Designing a minibinder for the arginine decarboxylase AaxB

The surface to be covered on AaxB, a bacterial pyruvoyl-dependent arginine decarboxylase, takes in one side of a helix, stretches of strand and nearby loops, including both ends of the chain.

Target sequence: MMPTPELYTLVAAAAEGEKGLTAFDQALLKAGVGNVNLITVSSILPPGAEFVEELEIPPGSLLPIAYGSITSSQPGAIIAAAVAVGIGPDNNEYGVIMEFSGHCTRQEAEDEVKQMVTEAFQYRGRELKEIKVASVEHRVVRCGSVFAGIPLWYK

Starting sequence of the 69-residue binder: QRYEIFVRNENQLEDVVRQLFGQDDDDDVEIEREDDGDSIYLYIRYRGRRFEAEWDERDHILRIFEIDV

Predicted structure:
């Protein structure tokens, strides 16, 4: 089975396409995760995972990722996606990842994921030291997609 | 055990399943494929465990779940 990831980053992008899947695919390409297959992980950042600005992922990899996405074909609609990771004082403990997307502004999506991370730490009785966030907003022209994610990878 | 994987096209389904179950035991994975309209079904055997999967052309999500036999 897949080993525990050791690295993470945050990505976000938006794109237009002729259809929903092509808009989504182009958003993934712009986010740097377009040439891989995505396996969805739940809300836990592995203990000791290190932040990097950019990941080098071989094409065709199976990429563990937590992400939010929404696609709309309503011209003029405002869509947004955001992802956040909460980190405690001890980097050797797990972190918490939350994601949100919807018909909203980028700021509304960011506020939501920050609240979700804060509540997640409160329910766990853990101190929250830092929140890292990535988000994107897009005004739909023809068919638009927004994507925000935390890809996990290996050294 | 349940997995959801975004797989770009149907030609990658077998490779994705083999990646999921790991390189340590690549020879232990048996996969049978059945196409049915807009869906593709996989029947997976791994070290005495059995899984069924469905990939849907509409959302490109491969959904895998273990069969309790």
């Amino acid at each position: 089975m897949m080993p525990t990831p050791e690295l993470y980053t945050l990505v976000a992008a938006a794109a237009e396409g002729e259809k929903g899947l092509t808009a989504f695919d182009q958003a993934l390409l712009k986010a740097g995760v377009g040439n891989v297959n995505l396996i969805t992980v739940s809300s836990i950042l592995p203990p000791g995972a290190e932040f990097v600005e950019e990941l080098e992922i071989p094409p065709g990899s199976l990429l563990p990722i937590a992400y939010g996405s929404i696609t709309s074909s309503q011209p003029g609609a405002i869509i947004a996606a955001a992802v956040a990771v909460g980190i405690g004082p001890d980097n050797n403990e797990y972190g918490v990842i939350m994601e949100f997307s919807g018909h909203c502004t980028r700021q509304e999506a960011e506020d939501e994921v920050k609240q979700m991370v804060t509540e997640a730490f409160q329910y766990r009785g853990r101190e929250l030291k830092e929140i890292k966030v990535a988000s994107v907003e897009h005004r739909v022209v023809r068919c638009g997609s927004v994507f925000a994610g935390i890809p996990l990878w290996y050294k | 055990q349940r997995y959801e994987i975004f797989v770009r096209n149907e030609n990658q389904l077998e490779d994705v399943v083999r990646q999921l179950f790991g390189q340590d035991d690549d020879d232990d994975v048996e996969i049978e494929r059945e196409d049915d309209g807009d869906s593709i079904y996989l029947y997976i055997r791994y070290r005495g465990r059995r899984f069924e999967a469905e990939w849907d052309e509409r959302d490109h999500i491969l959904r895998i779940f273990e069969i309790d036999v």

Every structure and outcome here is computed, with no binding measurement behind it. Each variant is made from, and compared with, the best design so far, called the template.

1. How does p.Gln12Met/p.Phe21Val compare with the starting design? It is less likely to bind, by the model. Both changes lie in the binder's first helix, where an amide becomes a nonpolar side chain and an aromatic ring becomes a small branched one. Neither design can be placed reliably on the target, so contacts cannot explain the difference.

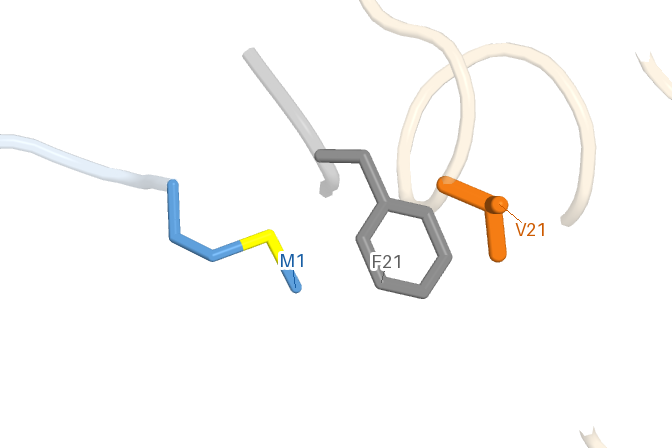
The binder's p.Phe21Val near target Met1, with the old side chain in gray, the new one in orange and the target in blue. Here and below, any dashes link polar atoms that lie close in one sampled model; the description keeps to bonds found in a majority of the models.

2. What comes of p.Arg8Lys/p.Phe21Lys? The calculation disfavors the pair. Binder loop position 8 keeps its positive charge, while helix position 21 exchanges a hydrophobic ring for a charged chain. There is still no dependable picture of the complex, and the two effects cannot be separated.

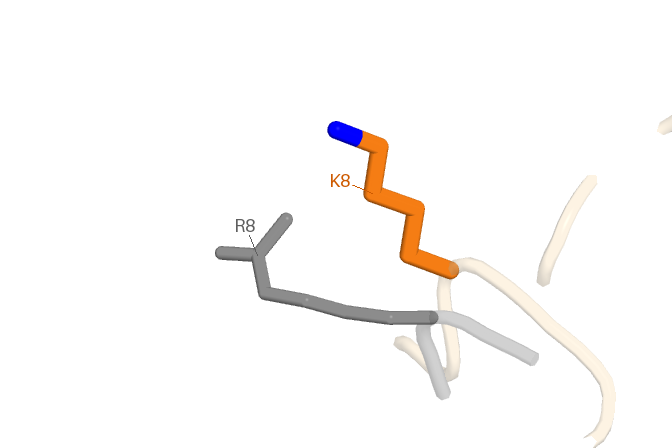
The change p.Arg8Lys, with the old binder laid onto the new pose and no target residue near enough to draw.

3. What is the effect of p.Ile5Trp/p.Leu20Tyr? This variant underperforms in silico. Bulky aromatic rings replace aliphatic side chains in the binder's first strand and first helix. They may be hard to accommodate, but without a settled binding position that remains a guess.

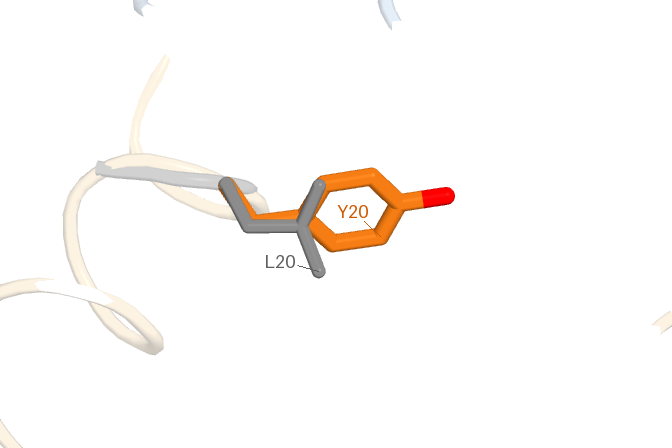
The change p.Leu20Tyr, with the old binder superposed on the new pose and no target residue within drawing range.

4. How does the design fare with p.Ile5Phe/p.His60Arg? By the model, it becomes less likely to bind. The binder's first strand gains a ring, and a loop gains a long, positively charged side chain. Its placement remains too uncertain to supply a reason, and the starting design is still the template.

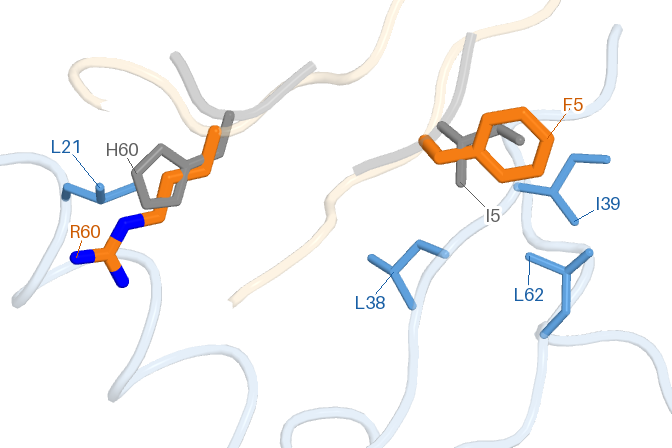
The binder's p.Ile5Phe/p.His60Arg with target Leu21, Leu38, Ile39 and Leu62.

5. What follows from p.Phe6Tyr/p.Gln23Trp? The variant outperforms the template in silico, and both changes are carried forward. The binder now has a defined place on the target. Its Tyr6, in the first strand, rests against target Phe24, Leu28 and Leu38, a hydrophobic patch suited to a ring, and forms a backbone-to-backbone hydrogen bond with Leu38, as paired strands do. Binder Trp23, in a loop, makes no consistent target contact in this structure. Since the changes arrive together, neither can be credited alone.

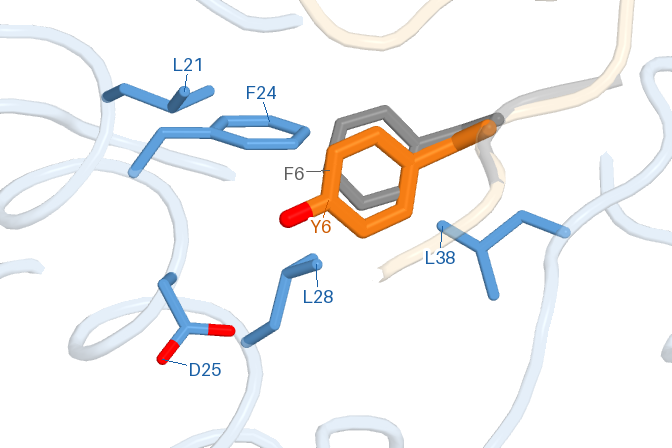
The binder's p.Phe6Tyr with target Leu21, Phe24, Asp25, Leu28 and Leu38.

6. What does p.Val7His do? It is disfavored by the calculation. Binder Val7, just past the first strand, only grazes target Asn37, yet with histidine there the complex is no longer reliably predicted. The larger, more polar side chain may disturb the strand pairing next door.

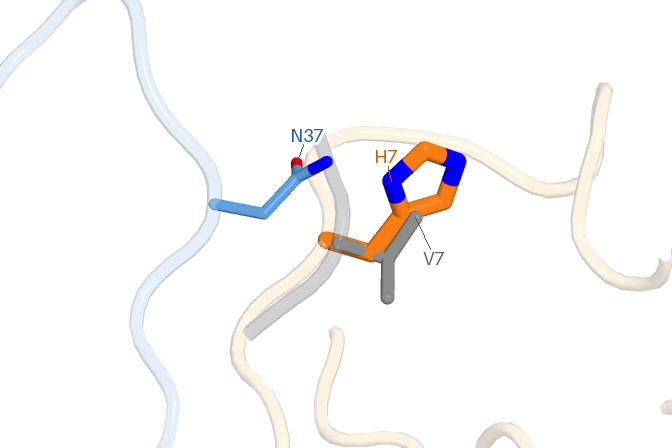
The binder's p.Val7His beside target Asn37.

7. How does p.Tyr6Glu compare with the template? It is about as likely to bind, by the model, and Tyr6 stays. Binder Glu6 loses target Leu28 but still lies against Phe24 and Leu38 and keeps the backbone hydrogen bond. Meanwhile, binder Arg8 gives up its backbone hydrogen bond to target Asn37 and settles against target Leu21, Phe24 and Asp25. The backbone pairing may matter more than the ring, or the new arginine contacts may offset the loss.

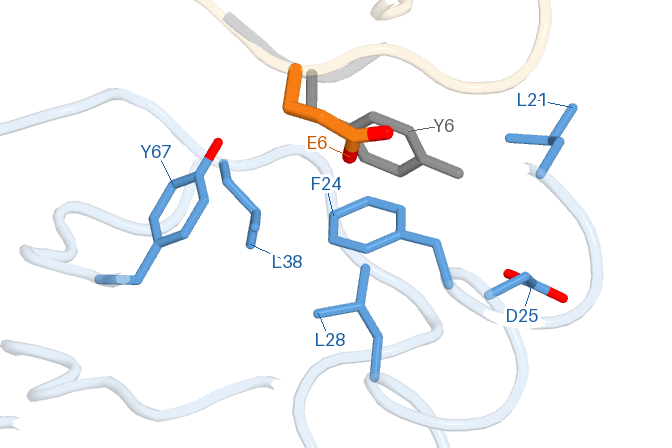
The binder's p.Tyr6Glu with target Leu21, Phe24, Asp25, Leu28, Leu38 and Tyr67.

8. What happens with p.Ile5Phe on its own? It underperforms in silico by a wide margin. Ile5, in the binder's first strand, packs against target Ile39, whereas the phenylalanine variant has no dependable placement. A rigid ring probably does not fit where the strands meet, which agrees with the earlier variants carrying tryptophan or phenylalanine here.

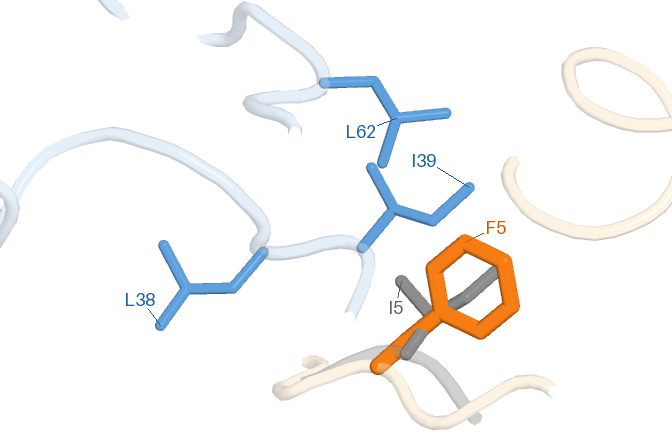
The binder's p.Ile5Phe with target Leu38, Ile39 and Leu62.

9. What is the result of p.Arg8Ala? The calculation favors it, and it becomes the template. In the binder's loop, Arg8 forms a salt bridge with target Asp25, a hydrogen bond to the backbone of target Gly34 and another from its own backbone to target Asn37. Ala8 merely brushes Asn37, so the contacts do not explain the gain. Perhaps those polar bonds fail to repay the cost of immobilizing a flexible arginine and stripping water from it.

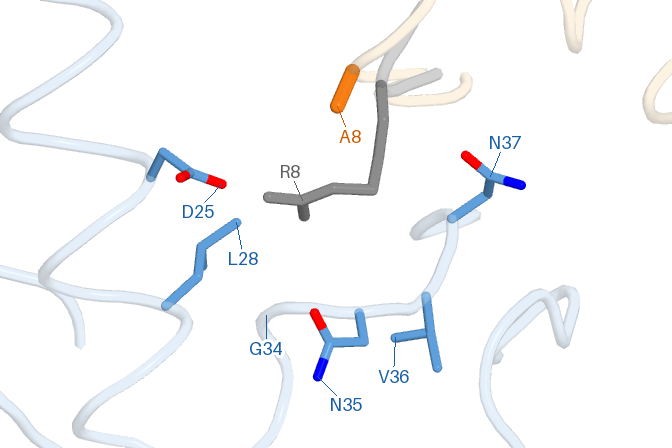
The binder's p.Arg8Ala with target Asp25, Leu28, Gly34, Asn35, Val36 and Asn37.

10. Where does p.Leu13Val leave the design? It is less likely to bind, by the model. Neither residue at this position in the binder's first helix keeps contact with the target, so any cause is probably indirect. Valine is shorter and a poorer helix former than leucine, and may support the fold less well.

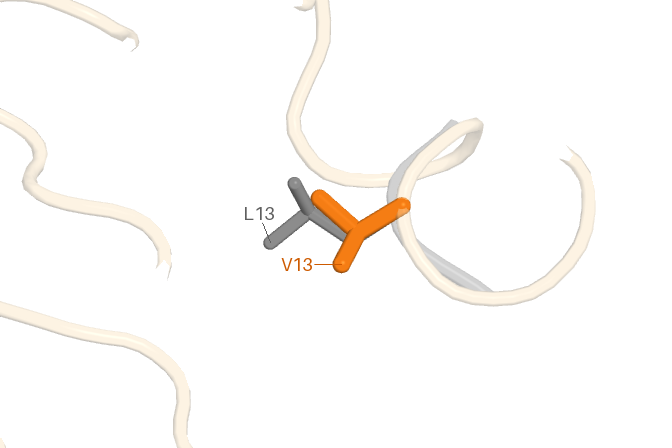
The binder's p.Leu13Val, with no target residue close enough to show.

11. How does p.Asp26Pro/p.His60Arg perform? It outperforms the template in silico, and both loop changes are kept. Binder position 26 has no lasting target contact before or after, and Arg60 lies against target Leu21 just as histidine does. The new contacts appear elsewhere: binder Ile5 and Val16 reach target Leu62, and binder Gln12 hydrogen-bonds to target Asn37. Proline may stiffen its loop, or arginine may adjust how the binder sits, but neither change is tested alone.

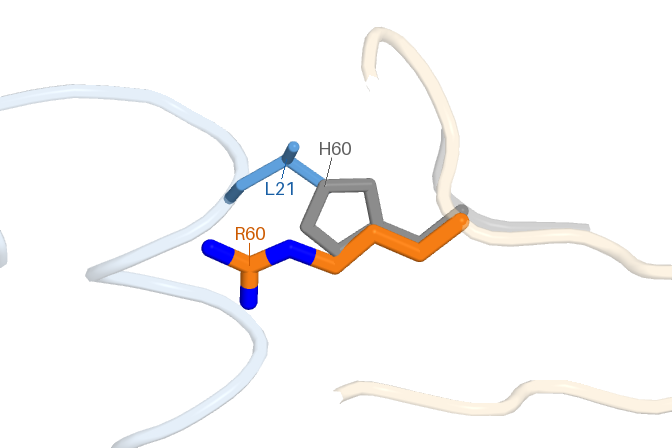
The binder's p.His60Arg beside target Leu21.

12. What does p.Leu20Tyr do by itself? The calculation strongly disfavors it. Leu20, in the binder's first helix, sits against target Ile39, and with tyrosine the binder can no longer be placed with confidence. Like binder position 5, which meets the same target residue, this site seems to suit an aliphatic side chain and to lack room for a ring.

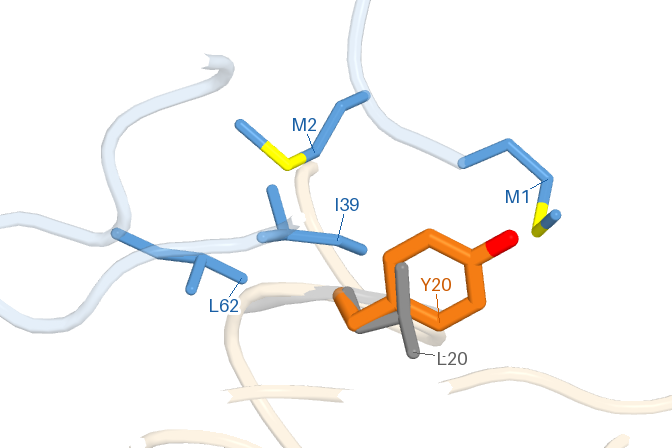
The binder's p.Leu20Tyr with target Met1, Met2, Ile39 and Leu62.

13. What about p.Gln19Ser? The variant underperforms in silico. From the first helix, binder Gln19 both leans on target Leu62 and hydrogen-bonds to its backbone. Serine keeps the packing but loses the bond, probably because its hydroxyl cannot reach as far as the glutamine amide.

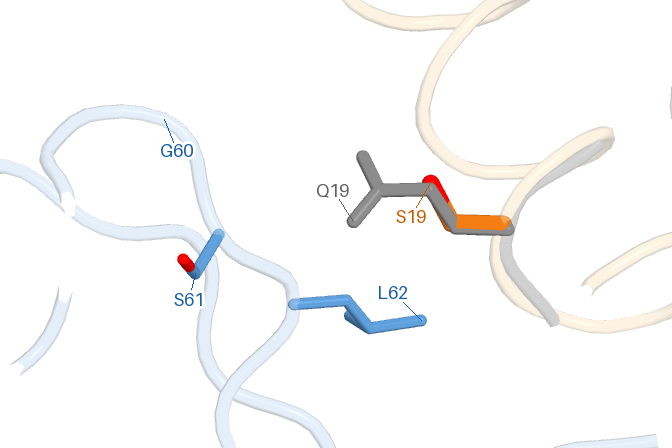
The binder's p.Gln19Ser with target Gly60, Ser61 and Leu62.

14. How does the design respond to p.Val16Ala? It is far more likely to bind, by the model, and Ala16 joins the template. Val16, in the binder's first helix, packs against target Asn37 and Leu62, which alanine only skims. In exchange, binder Gln19 gains contact with target Ser61, and binder Tyr46 with target Met1. A smaller side chain plausibly lets the binder seat more closely, and alanine's preference for helices may also help.

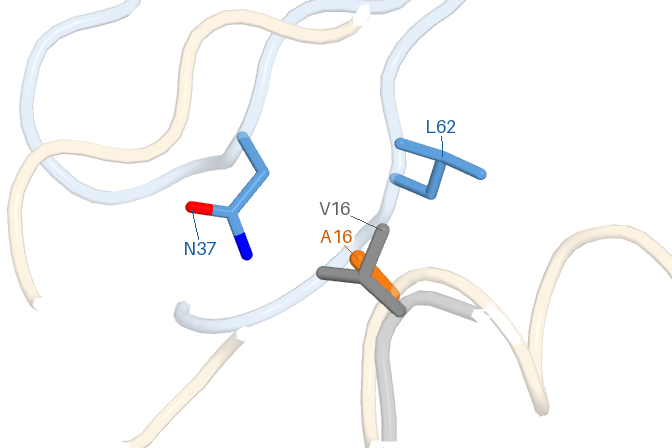
The binder's p.Val16Ala with target Asn37 and Leu62.

15. What comes of p.Ile5Val/p.Ala16Ile? This pair is heavily disfavored by the calculation. Binder Val5 keeps target Ile39 but loses Leu62, while binder Ile16 presses on target Asn37 and Leu62. Binder Val7, Gln19 and Tyr46 part from target Asn37, Ser61 and Met1, respectively. The loss of the contacts that came with alanine suggests that bulk at position 16 props the surfaces apart, though the shorter residue at position 5 may share the blame.

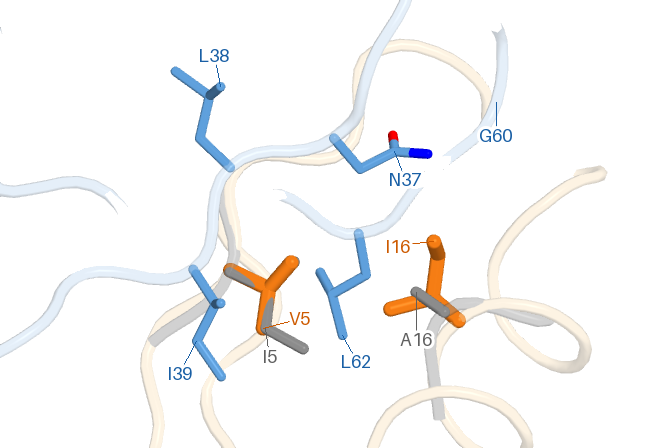
The binder's p.Ile5Val/p.Ala16Ile with target Asn37, Leu38, Ile39, Gly60 and Leu62.

16. What is the effect of p.Tyr46Phe/p.Arg58Asp? Binding becomes less likely, by the model. Position 46, in the binder's third strand, still meets target Met1 without its hydroxyl, and loop position 58 stays at the fringe of target Leu21 despite its reversed charge. Target Asn37 gains a hydrogen bond with the backbone of binder Ala8 and loses contact with binder Val7. These small shifts do not clearly explain the outcome or single out either change.

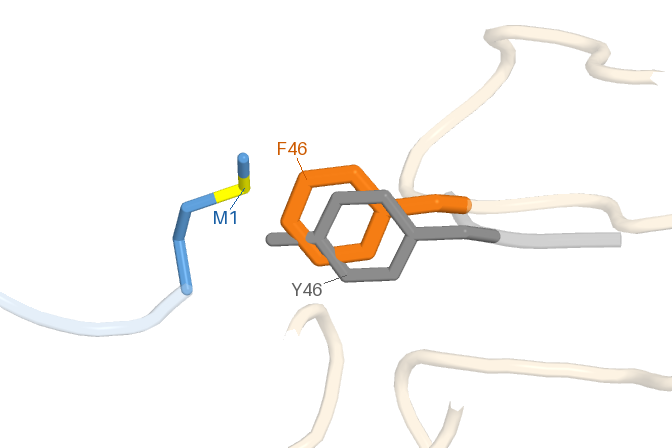
The binder's p.Tyr46Phe beside target Met1.

17. How does p.Phe21Val fare alone? It underperforms the template in silico. Binder Phe21, in the first helix, lies against target Met1, and their backbones share a hydrogen bond, whereas valine hardly reaches that residue. Binder Leu20 also loses its packing and backbone bond with target Met2, and binder Gln12 its bond to target Asn37. The ring appears to help hold the target's N-terminus in place, although valine could also distort the helix.

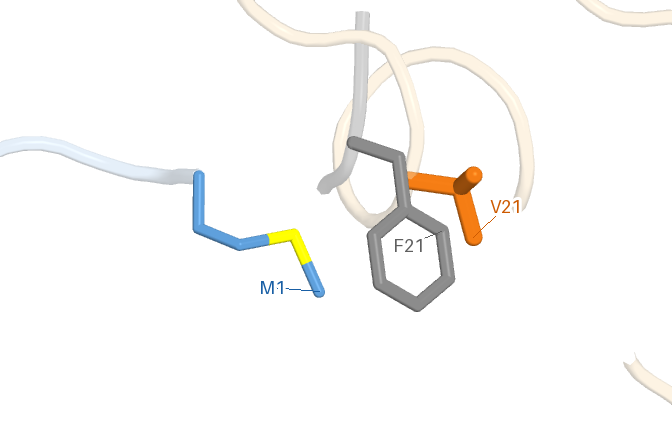
The binder's p.Phe21Val beside target Met1.

18. What happens with p.Trp23Met? The variant is much less likely to bind, by the model. Although it had no consistent contact when introduced, Trp23 in the binder's loop now spans target Met1, Met2, Pro3 and Tyr154. Its replacement reaches only Met1 and Met2, and binder Leu20 again loses its packing and backbone bond with target Met2. The broad indole ring seems to offer both ends of the target chain a platform that a slender, flexible side chain cannot.

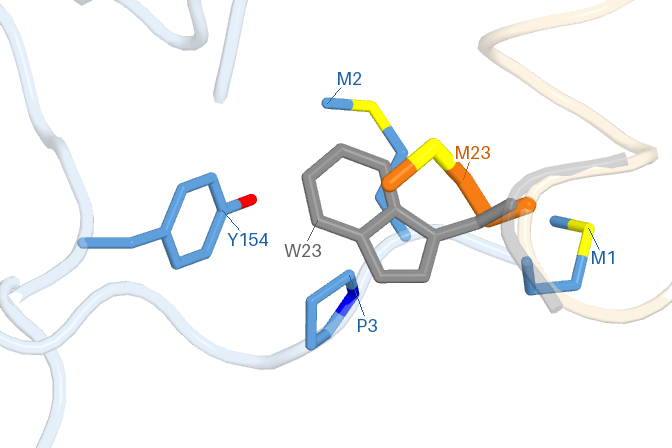
The binder's p.Trp23Met with target Met1, Met2, Pro3 and Tyr154.

The best design overall is variant 14, which carries p.Phe6Tyr/p.Arg8Ala/p.Val16Ala/p.Gln23Trp/p.Asp26Pro/p.His60Arg. It far outperforms the starting design in silico, and its interface is predicted with confidence.

Final sequence: QRYEIYVANENQLEDAVRQLFGWDDPDDVEIEREDDGDSIYLYIRYRGRRFEAEWDERDRILRIFEIDV

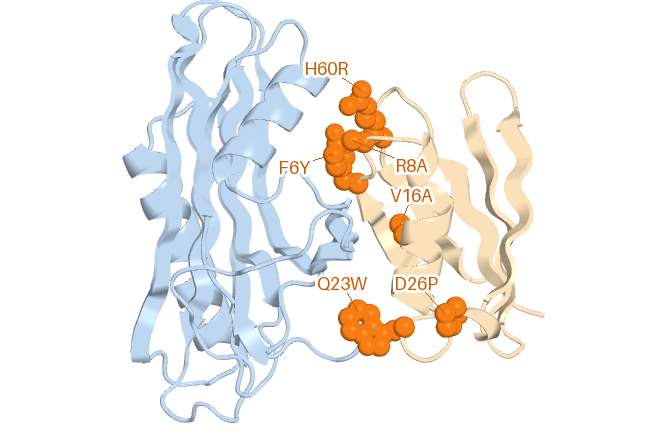
The whole final complex, with the target in pale blue, the binder in pale orange and the side chains that differ from the start as orange spheres.

Against this target, the predictions favor a binder whose first strand pairs with a target strand, through backbone bonds from binder Glu4 and Tyr6 to target Thr40 and Leu38. Tyr6 also covers target Phe24 and Leu28, although glutamate does about as well in its place. Medium-sized aliphatic side chains, binder Ile5 and Leu20, suit target Ile39. Along the binder's helix, the calculation prefers a small alanine at 16 and a glutamine at 19, long enough to bond to the backbone of target Gly60 and Leu62.

Large aromatic residues are favored at the target's N-terminus, where binder Phe21 and Trp23 are joined by Tyr3 and Tyr46. Elsewhere, binder Val7 and Gln12 meet target Asn37, binder Arg60 rests on target Leu21, and alanine is preferred to arginine at binder position 8. In the binder, the predictions argue against rings at 5 or 20, histidine at 7, valine at 13, extra bulk at 16, and smaller side chains at 19, 21 or 23.